The starting design was an antibody Fv that sat across a loop and the neighbouring helices of its target, a bacterial PTS EIIB type-2 domain-containing protein.

Target sequence: MATKRVLIACGNGVATSTVVASKVKDYCADHGVDIQVTQCKMLELHSKANDYDLVVTSGKFKDPDVTTPCIMAIALLTGINEEATLQKIVEALKE

Starting design: VH: QVQLVQSGAEVKKPGASVKVSCKAFGYTFTRYNIHWVRQAPGQGLEWVGWILPKVGFTNYAQKFQGRVTMTRDTSISTAYMELSRLRSDDTAVYYCARAGPSPDSDDIWGQGTMVTVSS VL: DIQMTQSPSSVSASVGDRVTIACRASESVENYLNWYQQRPGKAPQLLIYAADTLYSGVPSRFSGSGSGTDFTLTINSLQPEDFATYYCQQTYSLSPTFGGGTKLEIK

The two are predicted to dock like this:
């Protein structure tokens, strides 16, 4: 399987982005999906998103020019039922 | 066994502060968020805030912003909630809870801590 | 914060009845909606997560439905042990707020 490129954007700073990235990496590895993670600011999504296979955000993001799938992953910060969101991420990366 | 054990009941006067502890047993404390939820007598559940124990990041309900502080001590697997400038309508049972991260994880609540604010 | 409104605030019903409890969010929460059961003097217990998925060990007479802003908890054959208060909670935002609760009384 080709390595998938995941862009992670959190509006709550670098520490929270790093927690989200770690959870996504670990879950994807456990489920046979090889990923490369890049972190960015929410404001950078409009220019960067289409270069990636998936965008994962901690906030609402809509841009009609962005064709890359976006998953809002606030559950990875609150910790409430986060695995449901991780399952969505893996499914999106498996096509 | 997995459990959360909270500190004992508190009686406070208006204007004081209270600090409630929540000690985790039987799991890796830094892996799961701790939420604080309160319930005034005869009333519903009210979300107060959460803390991410690994890094100490917090998020509070707007109503408590400026009066609540959530901290943790990872060396003793304990979360804390401090509420300042208490008033009578802060009288409630305060729960800590570890949110269930998946369909097959337990949703774990502490036993609750009664905080009474009266003159 | 997202406001969660439950109705009714209380209901009386008989053993064997079908009971339906509603929850409405002030904005879409997709399927990020939990239901809790709280017996008197006890901490809440998770009943349903992701709007319609039963938590482990929860009897099949409980079911959840809905998405977006309108959600329903249904008990299809009310039992004496179902006497409790039920709360919805949105888990969509960074501030996962609760509904006001519905007290279920068994006649």
């Amino acid at each position: 399987m080709a390595t998938k490129r995941v862009l992670i954007a959190c509006g709550n700073g670098v520490a929270t982005s790093t927690v989200v990235a770690s959870k996504v990496k670990d879950y994807c590895a456990d489920h046979g999906v090889d990923i490369q993670v890049t972190q960015c600011k929410m404001l950078e999504l409009h220019s960067k998103a289409n270069d990636y296979d998936l965008v994962v955000t901690s906030g609402k993001f809509k841009d009609p020019d962005v064709t890359t799938p976006c998953i809002m992953a606030i559950a990875l910060l609150t910790g409430i039922n986060e695995e449901a969101t991780l399952q969505k991420i893996v499914e999106a990366l498996k096509e | 066994q997995v459990q959360l054990v909270q500190s004992g009941a508190e009686v406070k006067k208006p204007g004081a502060s209270v600090k409630v502890s929540c000690k985790a047993f039987g799991y890796t404390f830094t892996r799961y968020n701790i939420h604080w939820v309160r319930q005034a007598p005869g009333q519903g559940l009210e979300w107060v805030g959460w803390i991410l124990p690994k890094v100490g990041f917090t998020n509070y309900a707007q109503k408590f912003q400026g009066r609540v502080t959530m901290t943790r001590d990872t060396s003793i697997s304990t979360a804390y909630m401090e509420l300042s400038r208490l008033r009578s309508d802060d009288t409630a049972v305060y729960y800590c809870a570890r949110a269930g991260p998946s369909p097959d994880s337990d949703d774990i609540w502490g036993q609750g801590t009664m905080v009474t604010v009266s003159s | 914060d997202i406001q969660m409104t439950q109705s009714p605030s209380s209901v009386s019903a008989s053993v064997g009845d079908r009971v339906t409890i509603a929850c409405r969010a002030s904005e879409s929460v997709e399927n990020y909606l939990n239901w809790y059961q709280q017996r008197p003097g006890k901490a809440p217990q998770l009943l349903i997560y992701a709007a319609d998925t039963l938590y482990s060990g929860v009897p099949s007479r409980f079911s959840g439905s809905g998405s977006g802003t309108d959600f329903t908890l249904t008990i299809n054959s009310l039992q004496p042990e179902d006497f409790a208060t039920y709360y919805c909670q949105q888990t969509y935002s960074l501030s996962p707020t609760f509904g006001g609760g519905t007290k279920l009384e068994i006649k």

All structures and outcomes here reflect a prediction model's view of the interface, not laboratory measurements. Binder residues are marked heavy or light and numbered sequentially along each chain.

At the centre, heavy N33 and H35 hydrogen-bonded to the target backbone in the L77–T78 stretch, which heavy W50 also covered. Heavy H35 and A99 and light T91 and P96 surrounded target I80, while CDR-H3 paired with the backbone of target N81–E83. On the flanks, CDR-H2 met target T16 and V19, and the light chain reached target K60, M72 and I74. This design was the first incumbent, the best so far against which a variant was compared.

With light S93→A and P96→D applied, predicted binding was greatly reduced. Light S93 had only grazed target I74 and T78, whereas light P96 had rested against target I80. Neither replacement could be placed with confidence. A carboxylate beside isoleucine was a plausible cause, although the swaps were not separated.

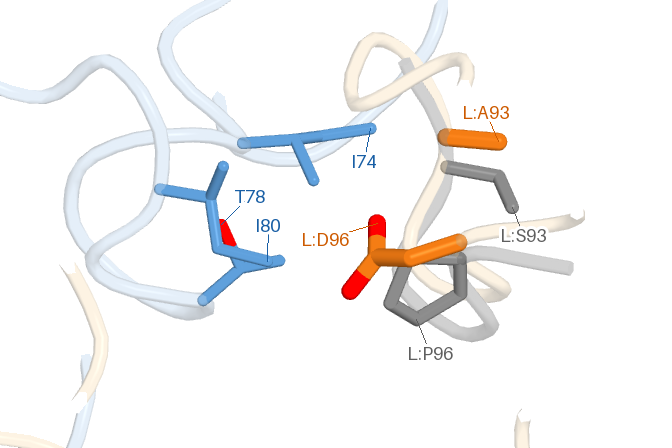
Light P96→D and S93→A near target I74, T78 and I80, with old side chains in gray, new ones in orange and target residues in blue. Only one of the repeated predictions is pictured each time, with dashes for its possible hydrogen bonds; only those that persist from model to model count as bonds in the text.

The variant with heavy P103→N and light S93→Y was predicted to associate less readily than the incumbent. Heavy 103 traded contact with target E83 for a hydrogen bond to the target N81 backbone. Light Y93 reached target K60 and M72, while light Y92 lost K60. The adjacent tyrosines may have competed for one surface, and new bonds to target G79 and K88 did not compensate.

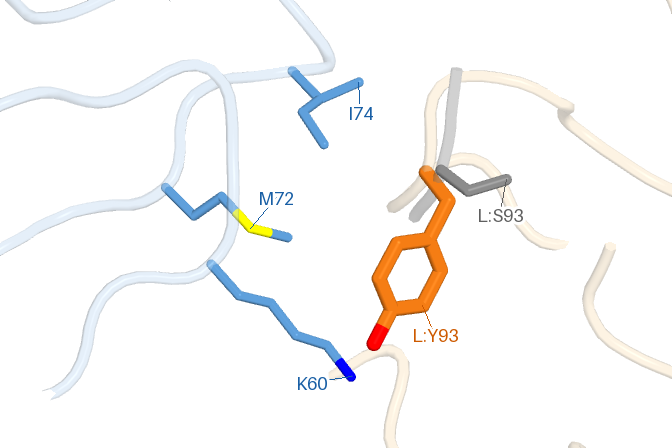
Light S93→Y with target K60, M72 and I74.

Light E27→T performed like the incumbent in the model and was not kept. It removed a salt bridge to target K60 and made no steady contact in return, suggesting that this ion pair contributed little.

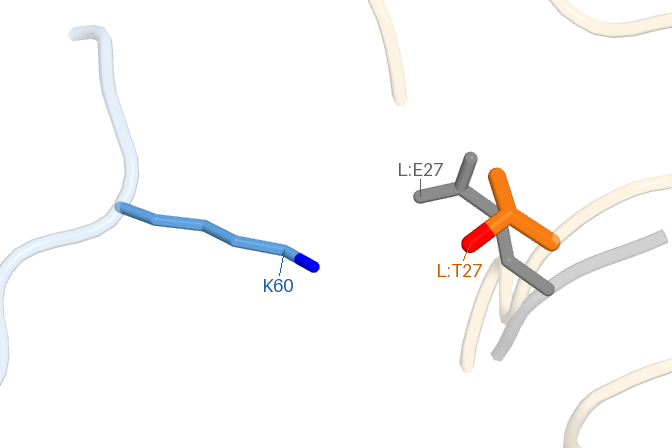
Light E27→T with target K60.

Under light E27→L and Y92→H, the target was expected to be held more weakly. The bridge to target K60 disappeared again, and histidine only brushed target M72 and I74, where tyrosine had lain against K60 and M72. New polar contacts formed with target N81 and K88. Since the bridge had seemed dispensable, lost aromatic packing was the likelier cost.

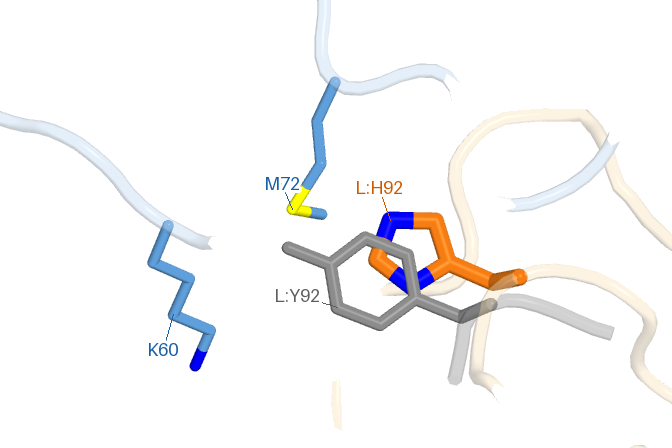
Light Y92→H with target K60 and M72.

With heavy P101→K, predicted binding was enhanced, and this variant became the incumbent. Lysine preserved the backbone hydrogen bonds to target E82 and E83 and added packing and a salt bridge with E82. A long, positive side chain probably suited this acidic patch. Heavy D104 also ceased to crowd the like charge of target E83, though that had happened earlier without benefit.

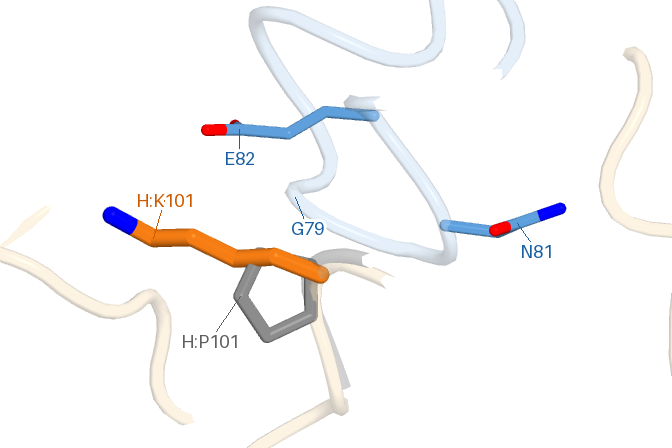
Heavy P101→K with target G79, N81 and E82.

The variant carrying heavy K101→R and light S93→H was modelled as associating about as readily as the incumbent, which stayed. Arginine bridged to target E83 as well as E82, and histidine, like serine, only skimmed target I74 and T78. The second ion pair brought no evident advantage.

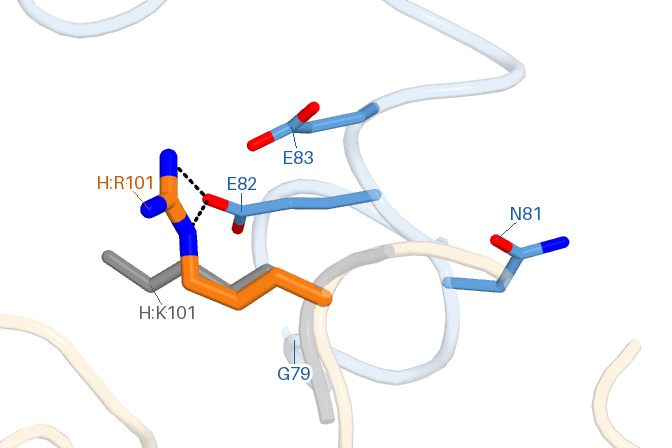
Heavy K101→R with target G79, N81, E82 and E83.

Heavy F57→L with heavy G100→L outperformed the incumbent in the prediction, and both were carried forward. Heavy 57 still touched target T16, and heavy 100 kept its backbone bond to target N81. Heavy A99 gained contact with target G79, while heavy V55 and light Y49 drew back from target V19 and N81, respectively. These shifts did not clearly explain the gain or assign it to either swap.

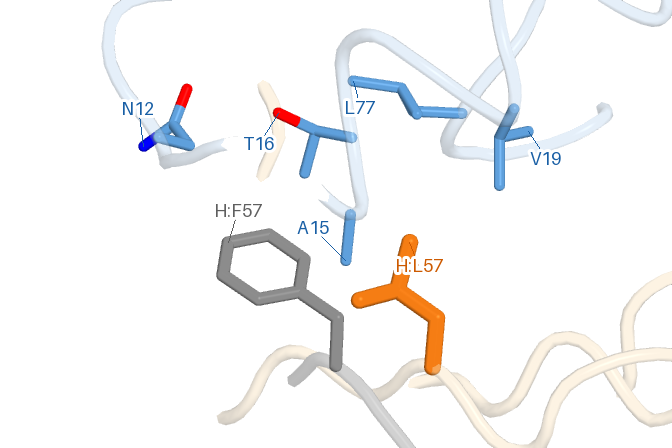
Heavy F57→L with target A15, T16 and V19.

After heavy L100→N and light S93→Q, the target was expected to be held about equally tightly, and neither was kept. The backbone bond to target N81 persisted, and light 93 remained marginal. The salt bridge from heavy K101 to target E82, absent from the incumbent's model, reappeared without evident benefit.

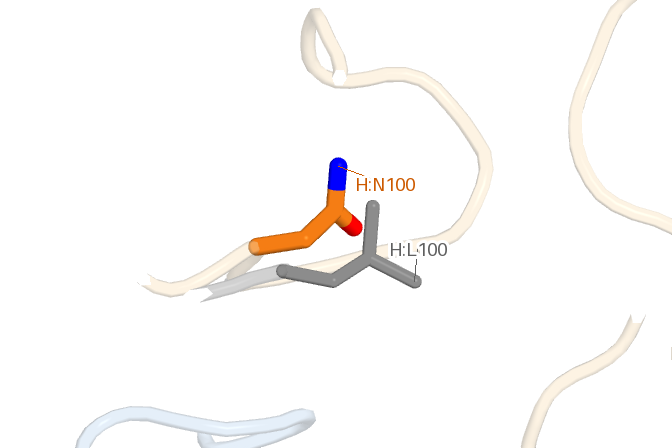
Heavy L100→N, with no target residue close enough to draw.

With heavy L57→D and light Y49→R, computed binding fell sharply. Aspartate replaced packing against target T16 with a hydrogen bond to its backbone. At the framework position, arginine bonded to and pressed against target N81, which tyrosine had scarcely reached. Stripping water from two new charges may have cost more than these bonds returned.

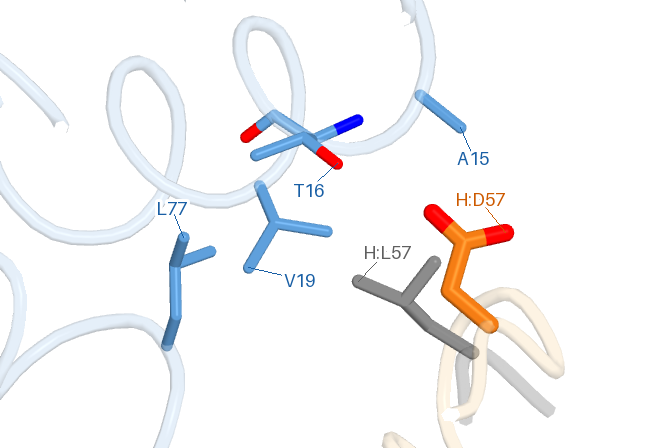
Heavy L57→D with target A15, T16, V19 and L77.

The variant with light N34→R and L94→F was predicted to associate far less readily than the incumbent. Phenylalanine kept leucine's contacts with target I74 and L77 and added N12. Arginine, like asparagine, hardly touched the target, and heavy S102 lost its hydrogen bond to target E83. A bulky charge near target I80 or crowding by the ring could have been responsible, but the contacts did not settle this.

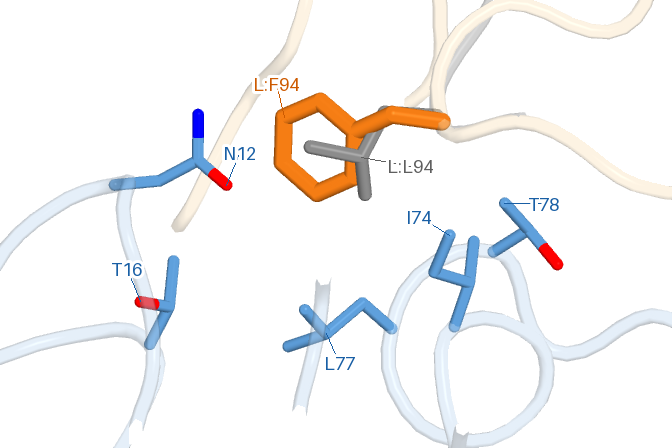
Light L94→F with target N12, I74 and L77.

Light L94→S alone underperformed the incumbent in the model. Leucine had nestled against target I74 and L77, whereas serine merely grazed I74 and T78. This hydrophobic patch apparently needed a side chain with more reach.

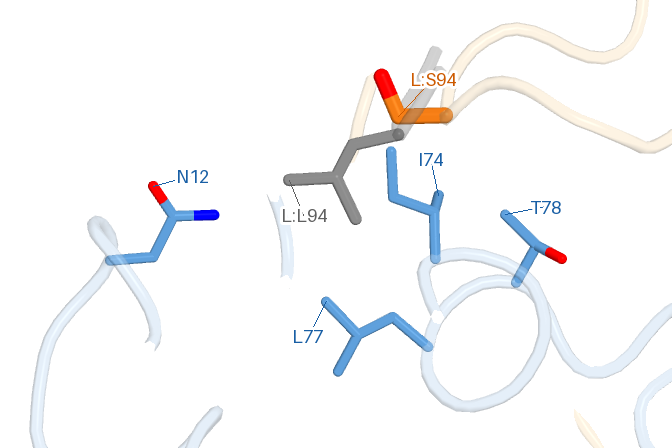
Light L94→S with target N12, I74, L77 and T78.

Under heavy L100→Y and light N31→D, the predicted hold on the target was essentially unchanged, and the incumbent stayed. Tyrosine made the same backbone bond to target N81 as leucine, consistent with a tolerant position. Light 31 had no steady target contact before or after.

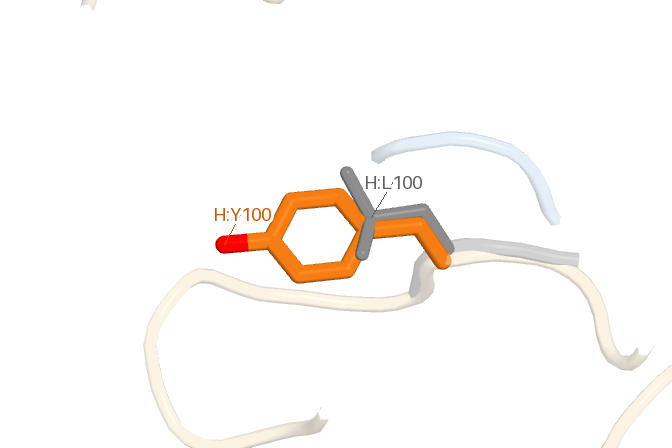
Heavy L100→Y, with no target residue within drawing distance.

With heavy N33→G applied, predicted binding was greatly reduced. Asparagine had bonded to the backbone of target L77 and T78 and leaned on T78, and glycine retained none of this. Gains elsewhere, including a bond from light Y32 to target T85, did not make up the loss. This single swap pointed to the asparagine as a central anchor.

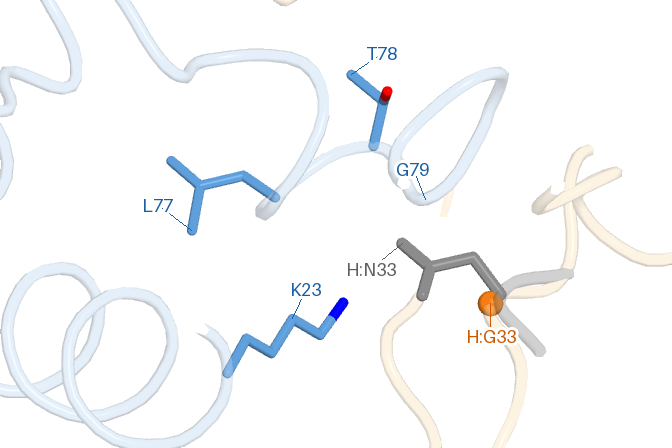
Heavy N33→G with target K23, L77, T78 and G79.

The variant with heavy L52→I and A99→P was predicted to associate more readily and became the incumbent. Isoleucine kept target V19 and added L77, while proline kept target I80 but gave up G79. Heavy N33, L57 and L100 gained packing against target G79, A15 and N81, respectively. A closer hydrophobic fit or a stiffer CDR-H3 may have helped, but neither swap was tested alone.

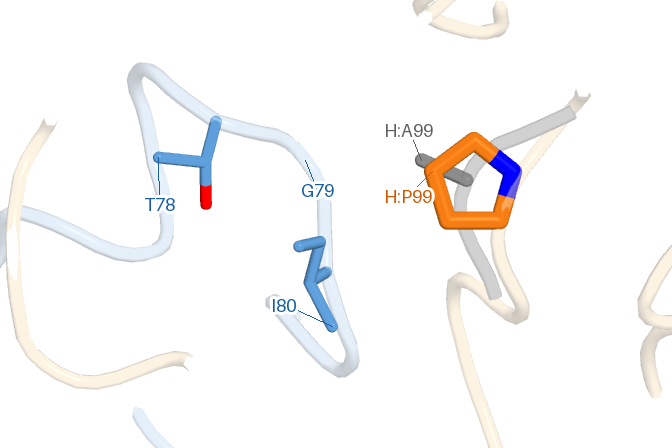
Heavy A99→P with target T78, G79 and I80.

Heavy H35→S with heavy L100→N fell short of the incumbent in the prediction. Serine lost both histidine's bond to the target T78 backbone and its contact with I80, and heavy I52 lost target V19. Asparagine preserved leucine's contacts with target N81 and had been tolerated earlier, so the missing histidine was the likelier cause.

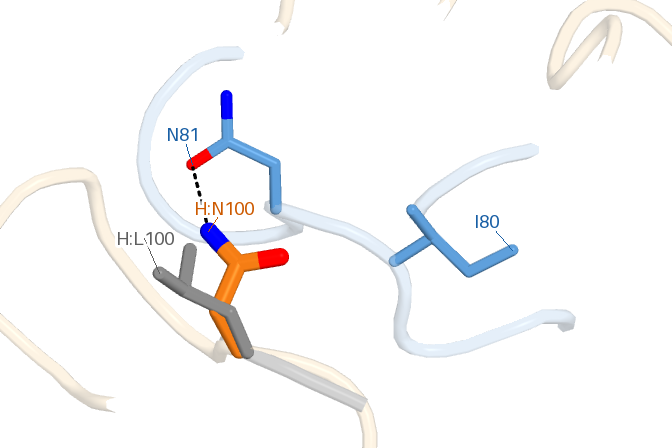
Heavy L100→N with target I80 and N81.

After heavy K101→R alone, the target was expected to be held about as tightly, and lysine stayed. Both residues made backbone bonds to target E82 and E83 and lay against E82, so the two appeared interchangeable.

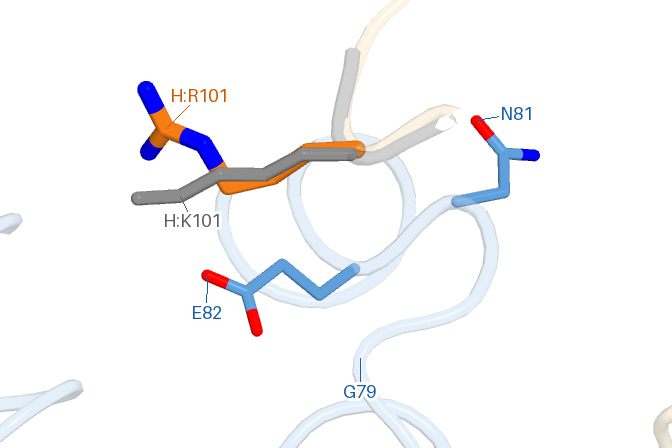
Heavy K101→R with target G79, N81 and E82.

With heavy L57→I and light L94→Q, predicted binding was maintained, and neither was adopted. Isoleucine kept target A15 but lost T16. Glutamine gave up target L77, retained I74 and hydrogen-bonded to N12 and the S58 backbone. Unlike serine, it may have been long enough to offset lost packing with polar contacts.

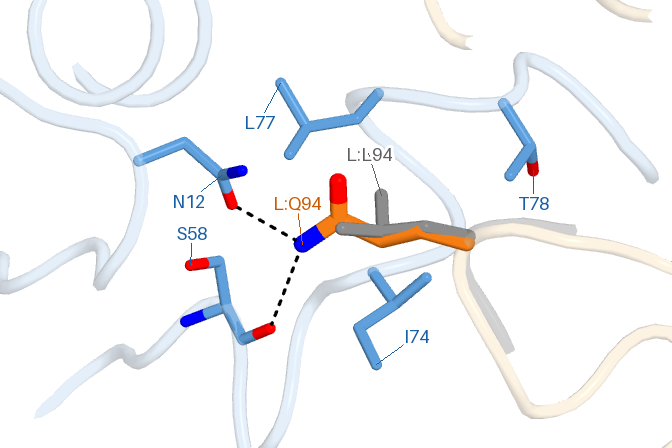
Light L94→Q with target N12, S58, I74 and L77.

The light Y92→F variant was modelled as associating about as readily as the incumbent and was not kept. Both rings covered target K60 and M72, suggesting that the hydroxyl was dispensable.

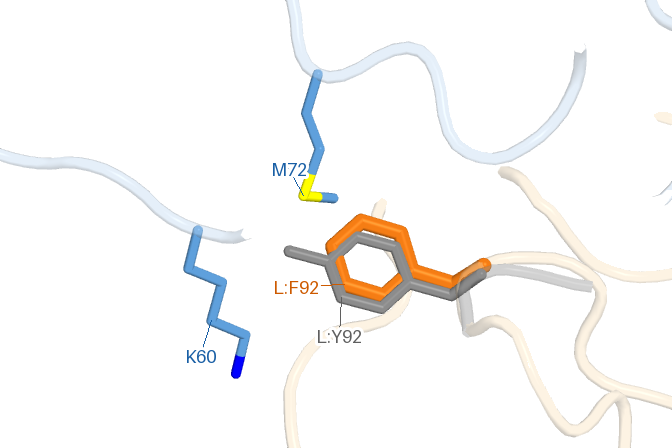
Light Y92→F with target K60 and M72.

The best design overall carried heavy L52→I, F57→L, A99→P, G100→L and P101→K, with the light chain unchanged. It was predicted to bind far better than the start, and its interface was modelled with confidence.

Final design: VH: QVQLVQSGAEVKKPGASVKVSCKAFGYTFTRYNIHWVRQAPGQGLEWVGWIIPKVGLTNYAQKFQGRVTMTRDTSISTAYMELSRLRSDDTAVYYCARPLKSPDSDDIWGQGTMVTVSS VL: DIQMTQSPSSVSASVGDRVTIACRASESVENYLNWYQQRPGKAPQLLIYAADTLYSGVPSRFSGSGSGTDFTLTINSLQPEDFATYYCQQTYSLSPTFGGGTKLEIK

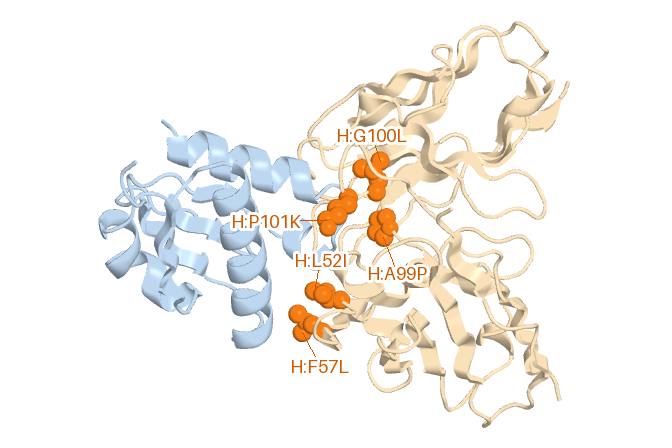
The final complex, with the target in pale blue, the binder in pale orange and side chains that differ from the start as orange spheres.

For this target, the predictions favored a binder that hydrogen-bonded to the backbone from L77 to E83 and surrounded I80. Asparagine at heavy 33 was the clearest requirement, with histidine at heavy 35 probably also important. Heavy 101 favored lysine or arginine beside target E82 and E83. The flanks were best served by branched aliphatic residues at heavy 52 and 57, tyrosine or phenylalanine at light 92, and leucine or possibly glutamine at light 94. Prolines at heavy 99 and light 96 lined target I80, although the evidence for these, as for heavy 52 and 57, came from paired swaps. Light 27, light 93 and heavy 100 tolerated some variety. The predictions argued against shortening heavy 33, heavy 35 or light 94 and, less certainly, against new charges at heavy 57 or light 34, 49 and 96. Extra salt bridges alone were no reliable route to better predicted binding.